Designing a minibinder against MraZ

The surface to be covered on MraZ, a bacterial transcriptional regulator, combines strands, loops and a stretch of helix. A helical minibinder of 90 residues lies across it.

Target sequence: MSGEFLGTFTNSVNKSKWITIPAAFKKKFSLNAKQQVIITIGPENNIAIYPVDNWNHKISKLKQGGERDTQLLLNLRTFASAEQKLESTGRIKLSDELIEIAGIEKQVIIKGEGTFISVWSPERYKQYRRKKLEEHQKTFNSLDYQE

Starting binder: GFVSIIKEVIRLVQELYKETKNQQLVDVAFAALAILNTPMSRKQKLKDTGDILRSMEDILEYFEDQGDKKGVKQAKEIIKLVKQLIKMLQ

Backbone model:
């Protein structure tokens, strides 16, 4: 299985909608991934990039689940690209549809999510981080003596 | 020969990275080092050198967009050497 993907990077998007997956993430691809990815919609209407082995595992697990898992499977497949092989320098091409959904322009934040890589507009990533910090504080403040 | 030119590419890429901190240059350097230090077929070297060219063209576009004339000049110099490597592998 590929990963674990951790860390956050900022890169540019060229005019033809290519981005570069950092070498730090590329080196975490297992041999079974054969440097291939599936690109689809991410959990926050960002972009999710799965090494093929991690994608196949996720799809297999969702097929064994209930109705919610089936709906997630359908959503992921609806936006999923064909397999794309990473260039040796880490280049991949993003679809116009996913770029539009994610609100991506000239720059992206590329973030490791453990088993997949997320790609964000910088502004939406900033808003997401602020929201998550607020949720963290509410969760922490709502905890009584749980120990 | 091929080895001396790819070493010069690596040197120039590292210098440009030091000056500009463009992160994509790190990825180019790693790819070029792999060509130098890893056993590869001629076909694989040609493919990977082509990938380096495409990445350097992305980097050139970035410097053009930023108005970085020095970066443009240096990226073009590297691209010229990479094209020479491709020709040697064909």
């Amino acid at each position: 299985m590929s990963g674990e993907f951790l860390g956050t990077f900022t890169n540019s998007v060229n005019k033809s909608k290519w981005i570069t997956i950092p070498a730090a993430f590329k080196k975490k691809f297992s041999l079974n991934a054969k440097q291939q990815v599936i690109i689809t919609i991410g959990p926050e209407n960002n972009i999710a990039i799965y090494p093929v082995d991690n994608w196949n595992h996720k799809i297999s697990k969702l097929k064994q689940g209930g109705e919610r898992d089936t709906q997630l499977l359908l959503n992921l497949r609806t936006f999923a690209s064909a397999e794309q092989k990473l260039e040796s320098t880490g280049r991949i091409k993003l679809s116009d549809e996913l770029i539009e959904i994610a609100g991506i322009e000239k720059q992206v934040i590329i973030k490791g999510e453990g088993t997949f890589i997320s790609v964000w507009s910088p502004e939406r990533y900033k808003q997401y981080r602020r929201k998550k910090l607020e949720e963290h504080q509410k969760t922490f403040n709502s905890l009584d003596y749980q120990e | 020969g091929f080895v001396s030119i790819i070493k010069e590419v690596i040197r120039l890429v590292q210098e440009l990275y030091k000056e500009t901190k463009n992160q994509q240059l790190v990825d180019v350097a790693f790819a070029a080092l792999a060509i130098l230090n890893t056993p590869m077929s001629r076909k694989q070297k040609l493919k990977d050198t082509g990938d380096i060219l495409r990445s350097m063209e992305d980097i050139l576009e970035y410097f053009e967009d930023q108005g970085d004339k020095k970066g443009v000049k240096q990226a073009k110099e590297i691209i010229k050497l990479v094209k020479q490597l491709i020709k040697m592998l064909q």

All structures and binding effects here are predicted by computation, and none was measured in a laboratory. Each variant is built from and compared with the reference, the best design so far. Substitutions are always in the binder, and target residues are identified as such.

True or false: Glu15Lys/Val26Leu/Leu33Gln strengthens predicted binding? The original residues, in helices 1 and 2, have no steady contact with the target.

Result: True, predicted binding improves, and this becomes the reference. The new residues make no steady contact either, so the contacts do not explain the gain.

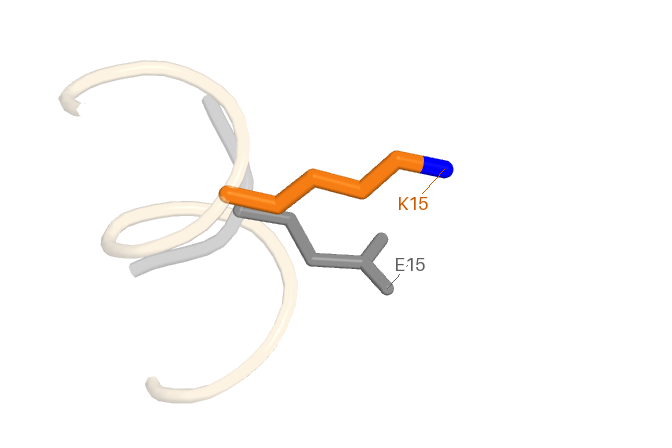
Glu15Lys, with the old side chain gray and the new one orange; target residues, blue in other close-ups, are too distant to appear. These views use one predicted model apiece and draw its polar contacts as dashes; the text goes by what most predictions agree on, which may be fewer bonds.

Asp48, in helix 3, rests against the target's Ser88. Should you expect Asp48Tyr to leave binding intact, or change it?

Result: Change it, for the worse, in the prediction. Tyrosine still meets Ser88, and the binder's Asp27 gains contact with the target's Thr89. A bulky ring may suit this polar loop poorly in the present setting.

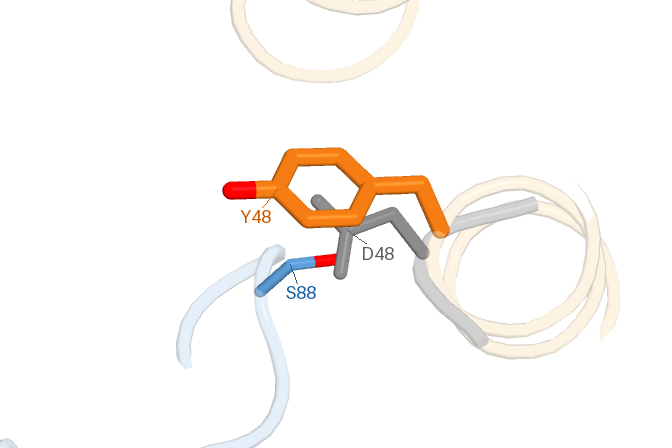
Asp48Tyr beside the target's Ser88.

Is Asp27Thr/Ile52Met/Asp58Val predicted to bind less well than the reference? Asp27, in helix 2, touches the target's Thr20 and hydrogen-bonds to its Ala23 backbone. In helix 3, Ile52 grazes the target's Thr89, while Asp58 hydrogen-bonds to the target's Asn14 and forms a salt bridge with its Arg91.

Result: Yes, it is predicted to bind far less well, and no reliable bound arrangement emerges. Valine cannot replace the polar bonds of Asp58, a plausible cause, though the other substitutions may contribute.

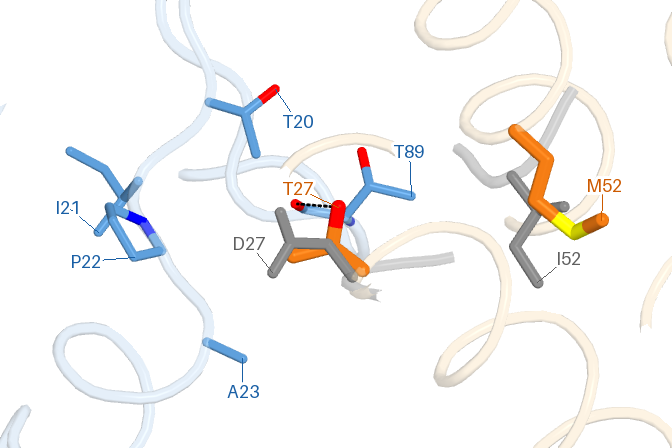
Asp27Thr and Ile52Met with the target's Thr20, Ala23 and Thr89.

True or false: Gln23Ser/Gln24Asn/Asp65Glu strengthens computed binding? In helix 2, Gln23 brushes the target's Thr10 and Asn11, and Gln24 hydrogen-bonds to the target's Ser12 and Thr20. Asp65, in helix 3, forms a salt bridge with the target's Lys15.

Result: False; computed binding gets weaker. Ser23 remains peripheral, Asn24 bonds to the target's Asn11 instead, and Glu65 hardly reaches Lys15. Side-chain length may matter for these polar pairings, but no substitution is tested alone.

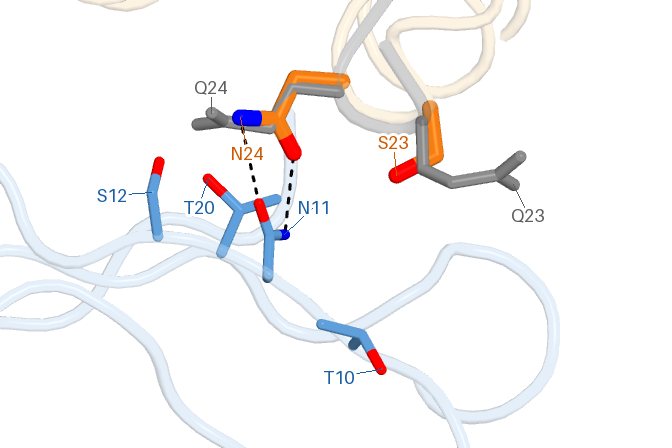
Gln24Asn and Gln23Ser with the target's Thr10, Asn11, Ser12 and Thr20.

Ser55, in helix 3, sits against the target's Thr89 and hydrogen-bonds to it. Would you expect Ser55Asp to preserve binding, or change it?

Result: Predicted binding becomes far worse, and the binder cannot be placed with confidence. A larger, charged group probably fits badly where the small hydroxyl sits.

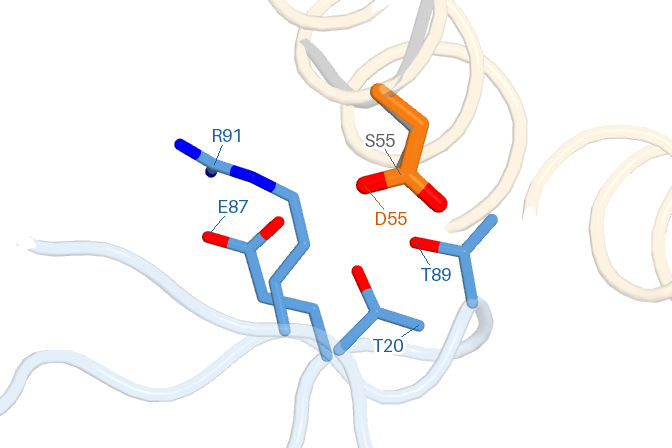
Ser55Asp laid onto the reference pose, with the target's Thr20, Glu87, Thr89 and Arg91.

Is Ile52His expected to bind less well than the reference? Ile52 only skims the target's Thr89.

Result: No, it is predicted to bind about as well, and the reference stays. Histidine lightly touches the target's Ser88 and Thr89, while the binder's Gln23 and Ala31 gain contacts with the target's Phe9 and Thr89, respectively. Position 52 seems peripheral.

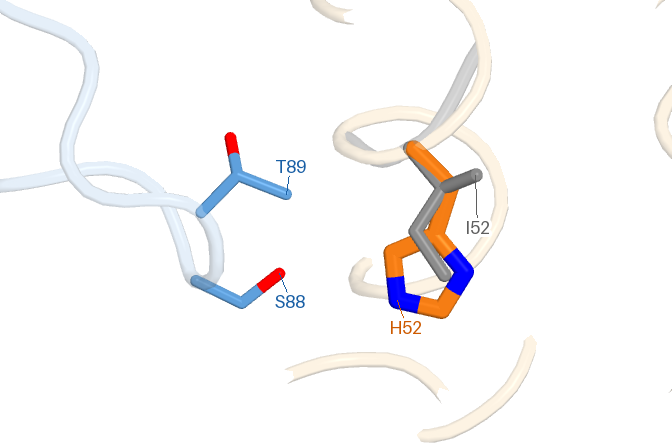
Ile52His near the target's Ser88 and Thr89.

True or false: Ala31Leu/Arg54Ala/Glu61Gln/Asp65Ser strengthens modelled binding? Ala31, in helix 2, grazes the target's Ser88 and Thr89. In helix 3, Arg54 forms a salt bridge with the target's Glu87 and lies against its like-charged Arg91. Glu61 touches the target's Asn14 and hydrogen-bonds to the backbone of its Lys15, whose charge pairs with the binder's Asp65.

Result: False; predicted binding gets far weaker, with no dependable pose. Lost salt bridges or crowding at position 31 could be responsible.

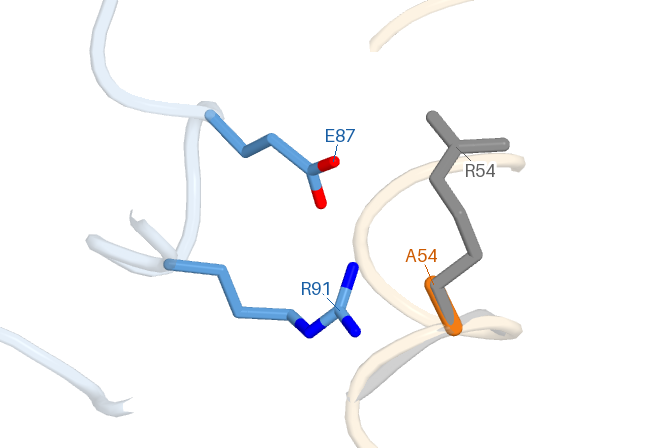
Arg54Ala laid onto the reference pose, with the target's Glu87 and Arg91.

Should you expect Ser55Asp/Asp58Tyr/Glu61Gln/Tyr62Asn to leave binding intact, or change it? Ser55, Asp58 and Glu61 together engage the target's Thr89, Arg91, Asn14 and Lys15, while Tyr62 brushes the target's Ser12.

Result: Change it, much for the worse, as modelled, leaving no trustworthy complex. Ser55Asp does this alone, so little can be inferred about its companions.

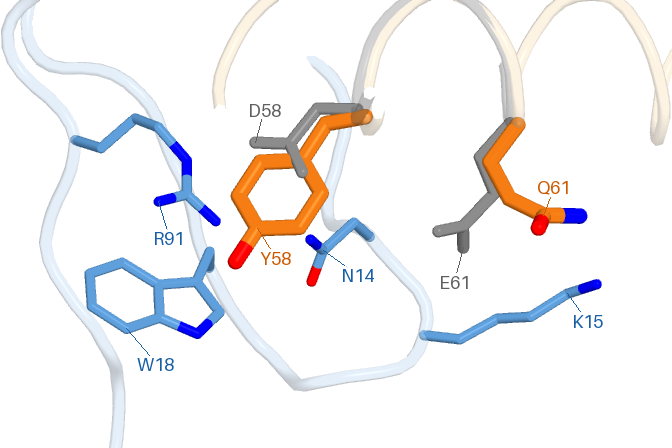
Asp58Tyr and Glu61Gln laid onto the reference pose, with the target's Asn14, Lys15, Trp18 and Arg91.

Is Asp48Phe, replacing the aspartate against the target's Ser88, predicted to bind less well than the reference?

Result: Yes, less well, by prediction. Phenylalanine keeps that contact, and the binder's Asp27 adds packing against the target's Ala23 and Thr89. The resemblance to tyrosine suggests that the cost lies in the ring or the lost charge.

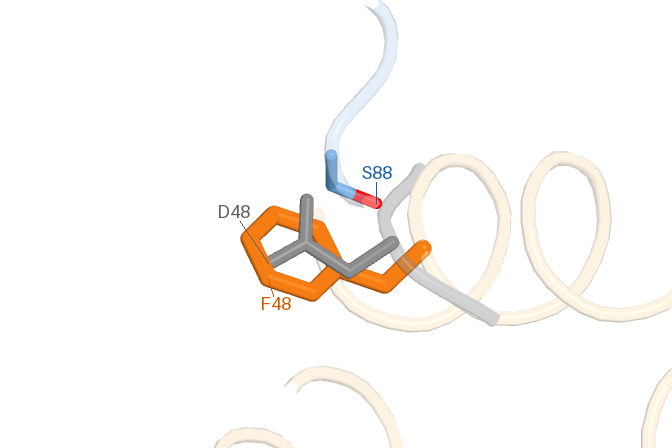
Asp48Phe beside the target's Ser88.

True or false: Asp27Gly strengthens computed binding? Asp27 leans on the target's Thr20 and hydrogen-bonds to its Ala23 backbone.

Result: True, predicted binding improves greatly, and this becomes the reference. Glycine merely grazes the target's Ser88 and Thr89, but the binder's Gln23 and Ala31 now settle against the target's Phe9 and Ser88, respectively. Removing the side chain may allow a closer fit, or avoid burying a charge that costs more than its hydrogen bond returns.

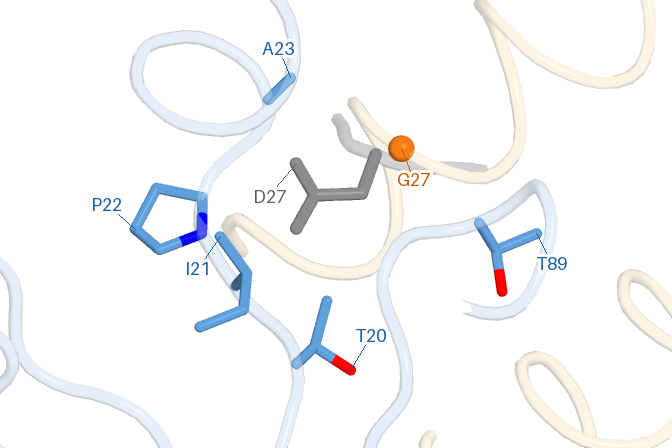
Asp27Gly with the target's Thr20, Ile21, Pro22, Ala23 and Thr89.

Ala31 now nestles against the target's Ser88 and Thr89. Do you expect Ala31Tyr to leave binding intact, or change it?

Result: Computed binding changes greatly for the worse. Tyrosine also reaches the target's Ala23 and Lys26, but the binder's Phe30 and Asp51 lose their packing against the target's Ala23 and Glu87, respectively. The large ring probably wedges its neighbors away.

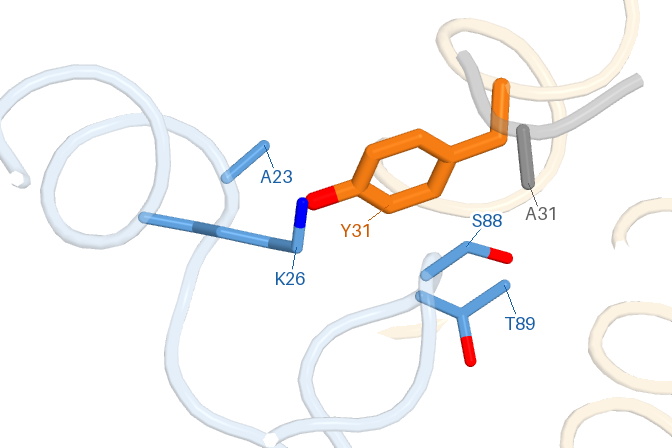
Ala31Tyr among the target's Ala23, Lys26, Ser88 and Thr89.

Is Ala29Leu predicted to bind less well than the reference? Ala29, in helix 2, has no lasting target contact.

Result: No, modelled binding is about the same, and the reference stays. Leucine makes no steady contact either, which likely explains the tolerance.

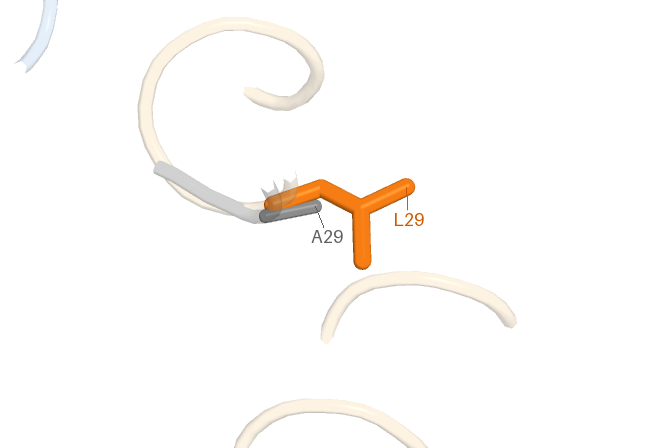
Ala29Leu, with no target residue close enough to draw.

True or false: Ala31Ser/Asp51Pro/Asp58Glu strengthens predicted binding? Ala31 touches the target's Ser88 and Thr89, Asp51 in helix 3 hydrogen-bonds to that serine's side chain and backbone, and Asp58 holds the target's Asn14 and Arg91.

Result: False; predicted binding is far worse, with no reliable pose. Proline removes the polar side chain and may distort helix 3, though the three effects cannot be separated.

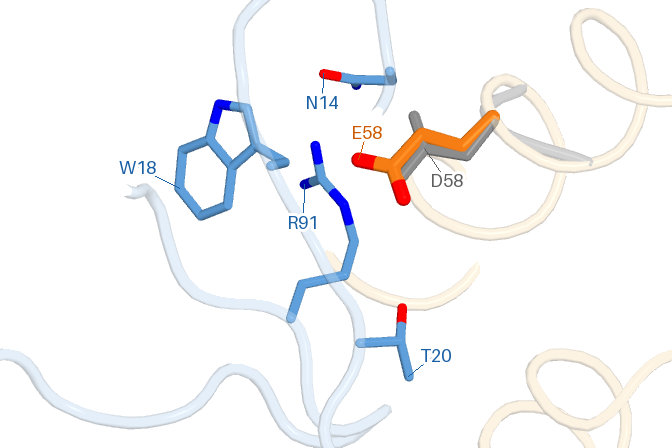
Asp58Glu laid onto the reference pose, with the target's Asn14, Trp18, Thr20 and Arg91.

Should you expect Lys21Arg/Leu25Ala/Val28Gly/Asp48Tyr to leave binding intact, or change it? Lys21, in a loop, and Leu25, in helix 2, lack steady target contacts. Val28 skims the target's Thr89, and Asp48 rests on the target's Ser88.

Result: Predicted binding changes for the better, and all four substitutions enter the reference. Their own contacts are much as before. However, the binder's Gln23 now meets the target's Pro22 and hydrogen-bonds to its Ala23 backbone, while the binder's Gln24 trades a bond to the target's Thr20 for one to its Asn11. Since Asp48Tyr alone was unfavorable earlier, the smaller side chains in helix 2 may adjust the fit and offset or accommodate the ring.

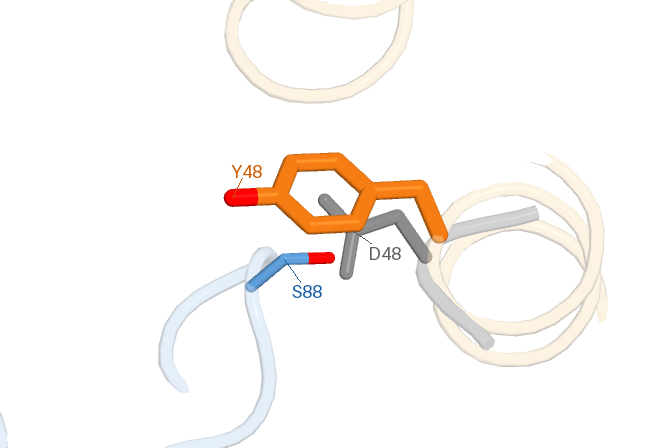
Asp48Tyr next to the target's Ser88.

Is Ala31Thr/Tyr48Phe/Ile52Leu/Glu61Leu expected to bind less well than the reference? Ala31 and Tyr48 touch the target's Ser88, Ile52 brushes its Thr89, and Glu61 engages its Asn14 and Lys15.

Result: Yes, far less well, as computed. Thr31 hydrogen-bonds to the target's Ser88, and positions 48 and 52 keep their contacts, but Leu61 disengages. The binder's Ser55 loses its bond to the target's Thr89, and Gln24 exchanges bonds to the target's Asn11 and Ser12 for one to its Thr20. The polar losses probably outweigh the gains.

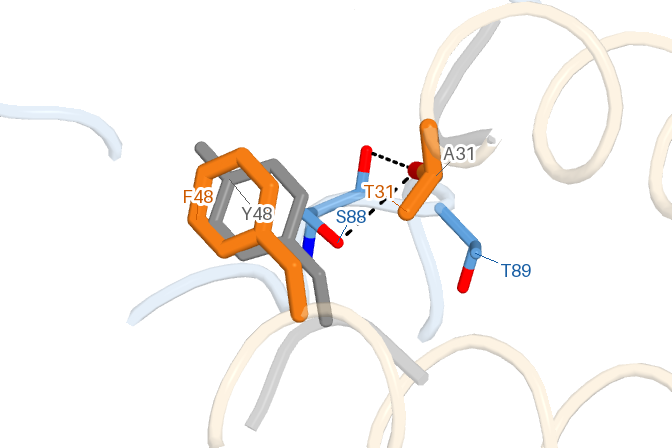
Ala31Thr and Tyr48Phe with the target's Ser88 and Thr89.

True or false: Gln33Leu strengthens modelled binding? Gln33, in helix 2, has no lasting contact with the target.

Result: False; predicted binding gets far weaker. Leucine makes no steady contact either, yet the binder shifts. Its Gln23 leaves the target's Phe9, Pro22 and Ala23, while its Gln24 moves against the target's Phe9, Asn11 and Pro22. The effect appears indirect, and suggests that Leu33Gln contributed to the first gain.

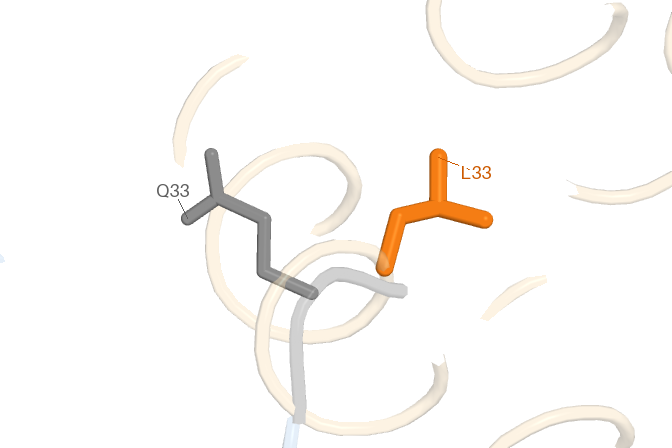
Gln33Leu, with no target residue near enough to show.

The best design carries Glu15Lys/Lys21Arg/Leu25Ala/Val26Leu/Asp27Gly/Val28Gly/Leu33Gln/Asp48Tyr. It has a confidently modelled interface and is predicted to bind far better than the start.

Final binder: GFVSIIKEVIRLVQKLYKETRNQQALGGAFAAQAILNTPMSRKQKLKYTGDILRSMEDILEYFEDQGDKKGVKQAKEIIKLVKQLIKMLQ

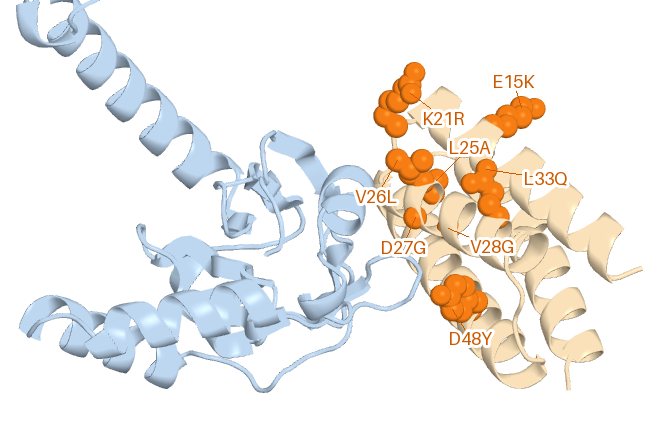
The final complex, with the target pale blue, the binder pale orange and side chains that differ from the start as orange spheres.

Against MraZ, the predictions favor a polar face on binder helix 3: Asp51 for the target's Ser88, Arg54 for its Glu87, a small Ser55 for its Thr89, Asp58 for its Asn14 and Arg91, and Glu61 for its Lys15 backbone. Of these, only Ser55 is tested alone.

On helix 2, they favor glutamines at 23 and 24 for hydrogen bonding, hydrophobic Leu26 and Phe30 against the target's Ala23, and very small residues at 27 and 31. They also favor glutamine at 33, although it lacks steady contact. They disfavor aspartate at 27 or 55, bulk at 31 and leucine at 33, and support a ring at 48 only alongside other substitutions.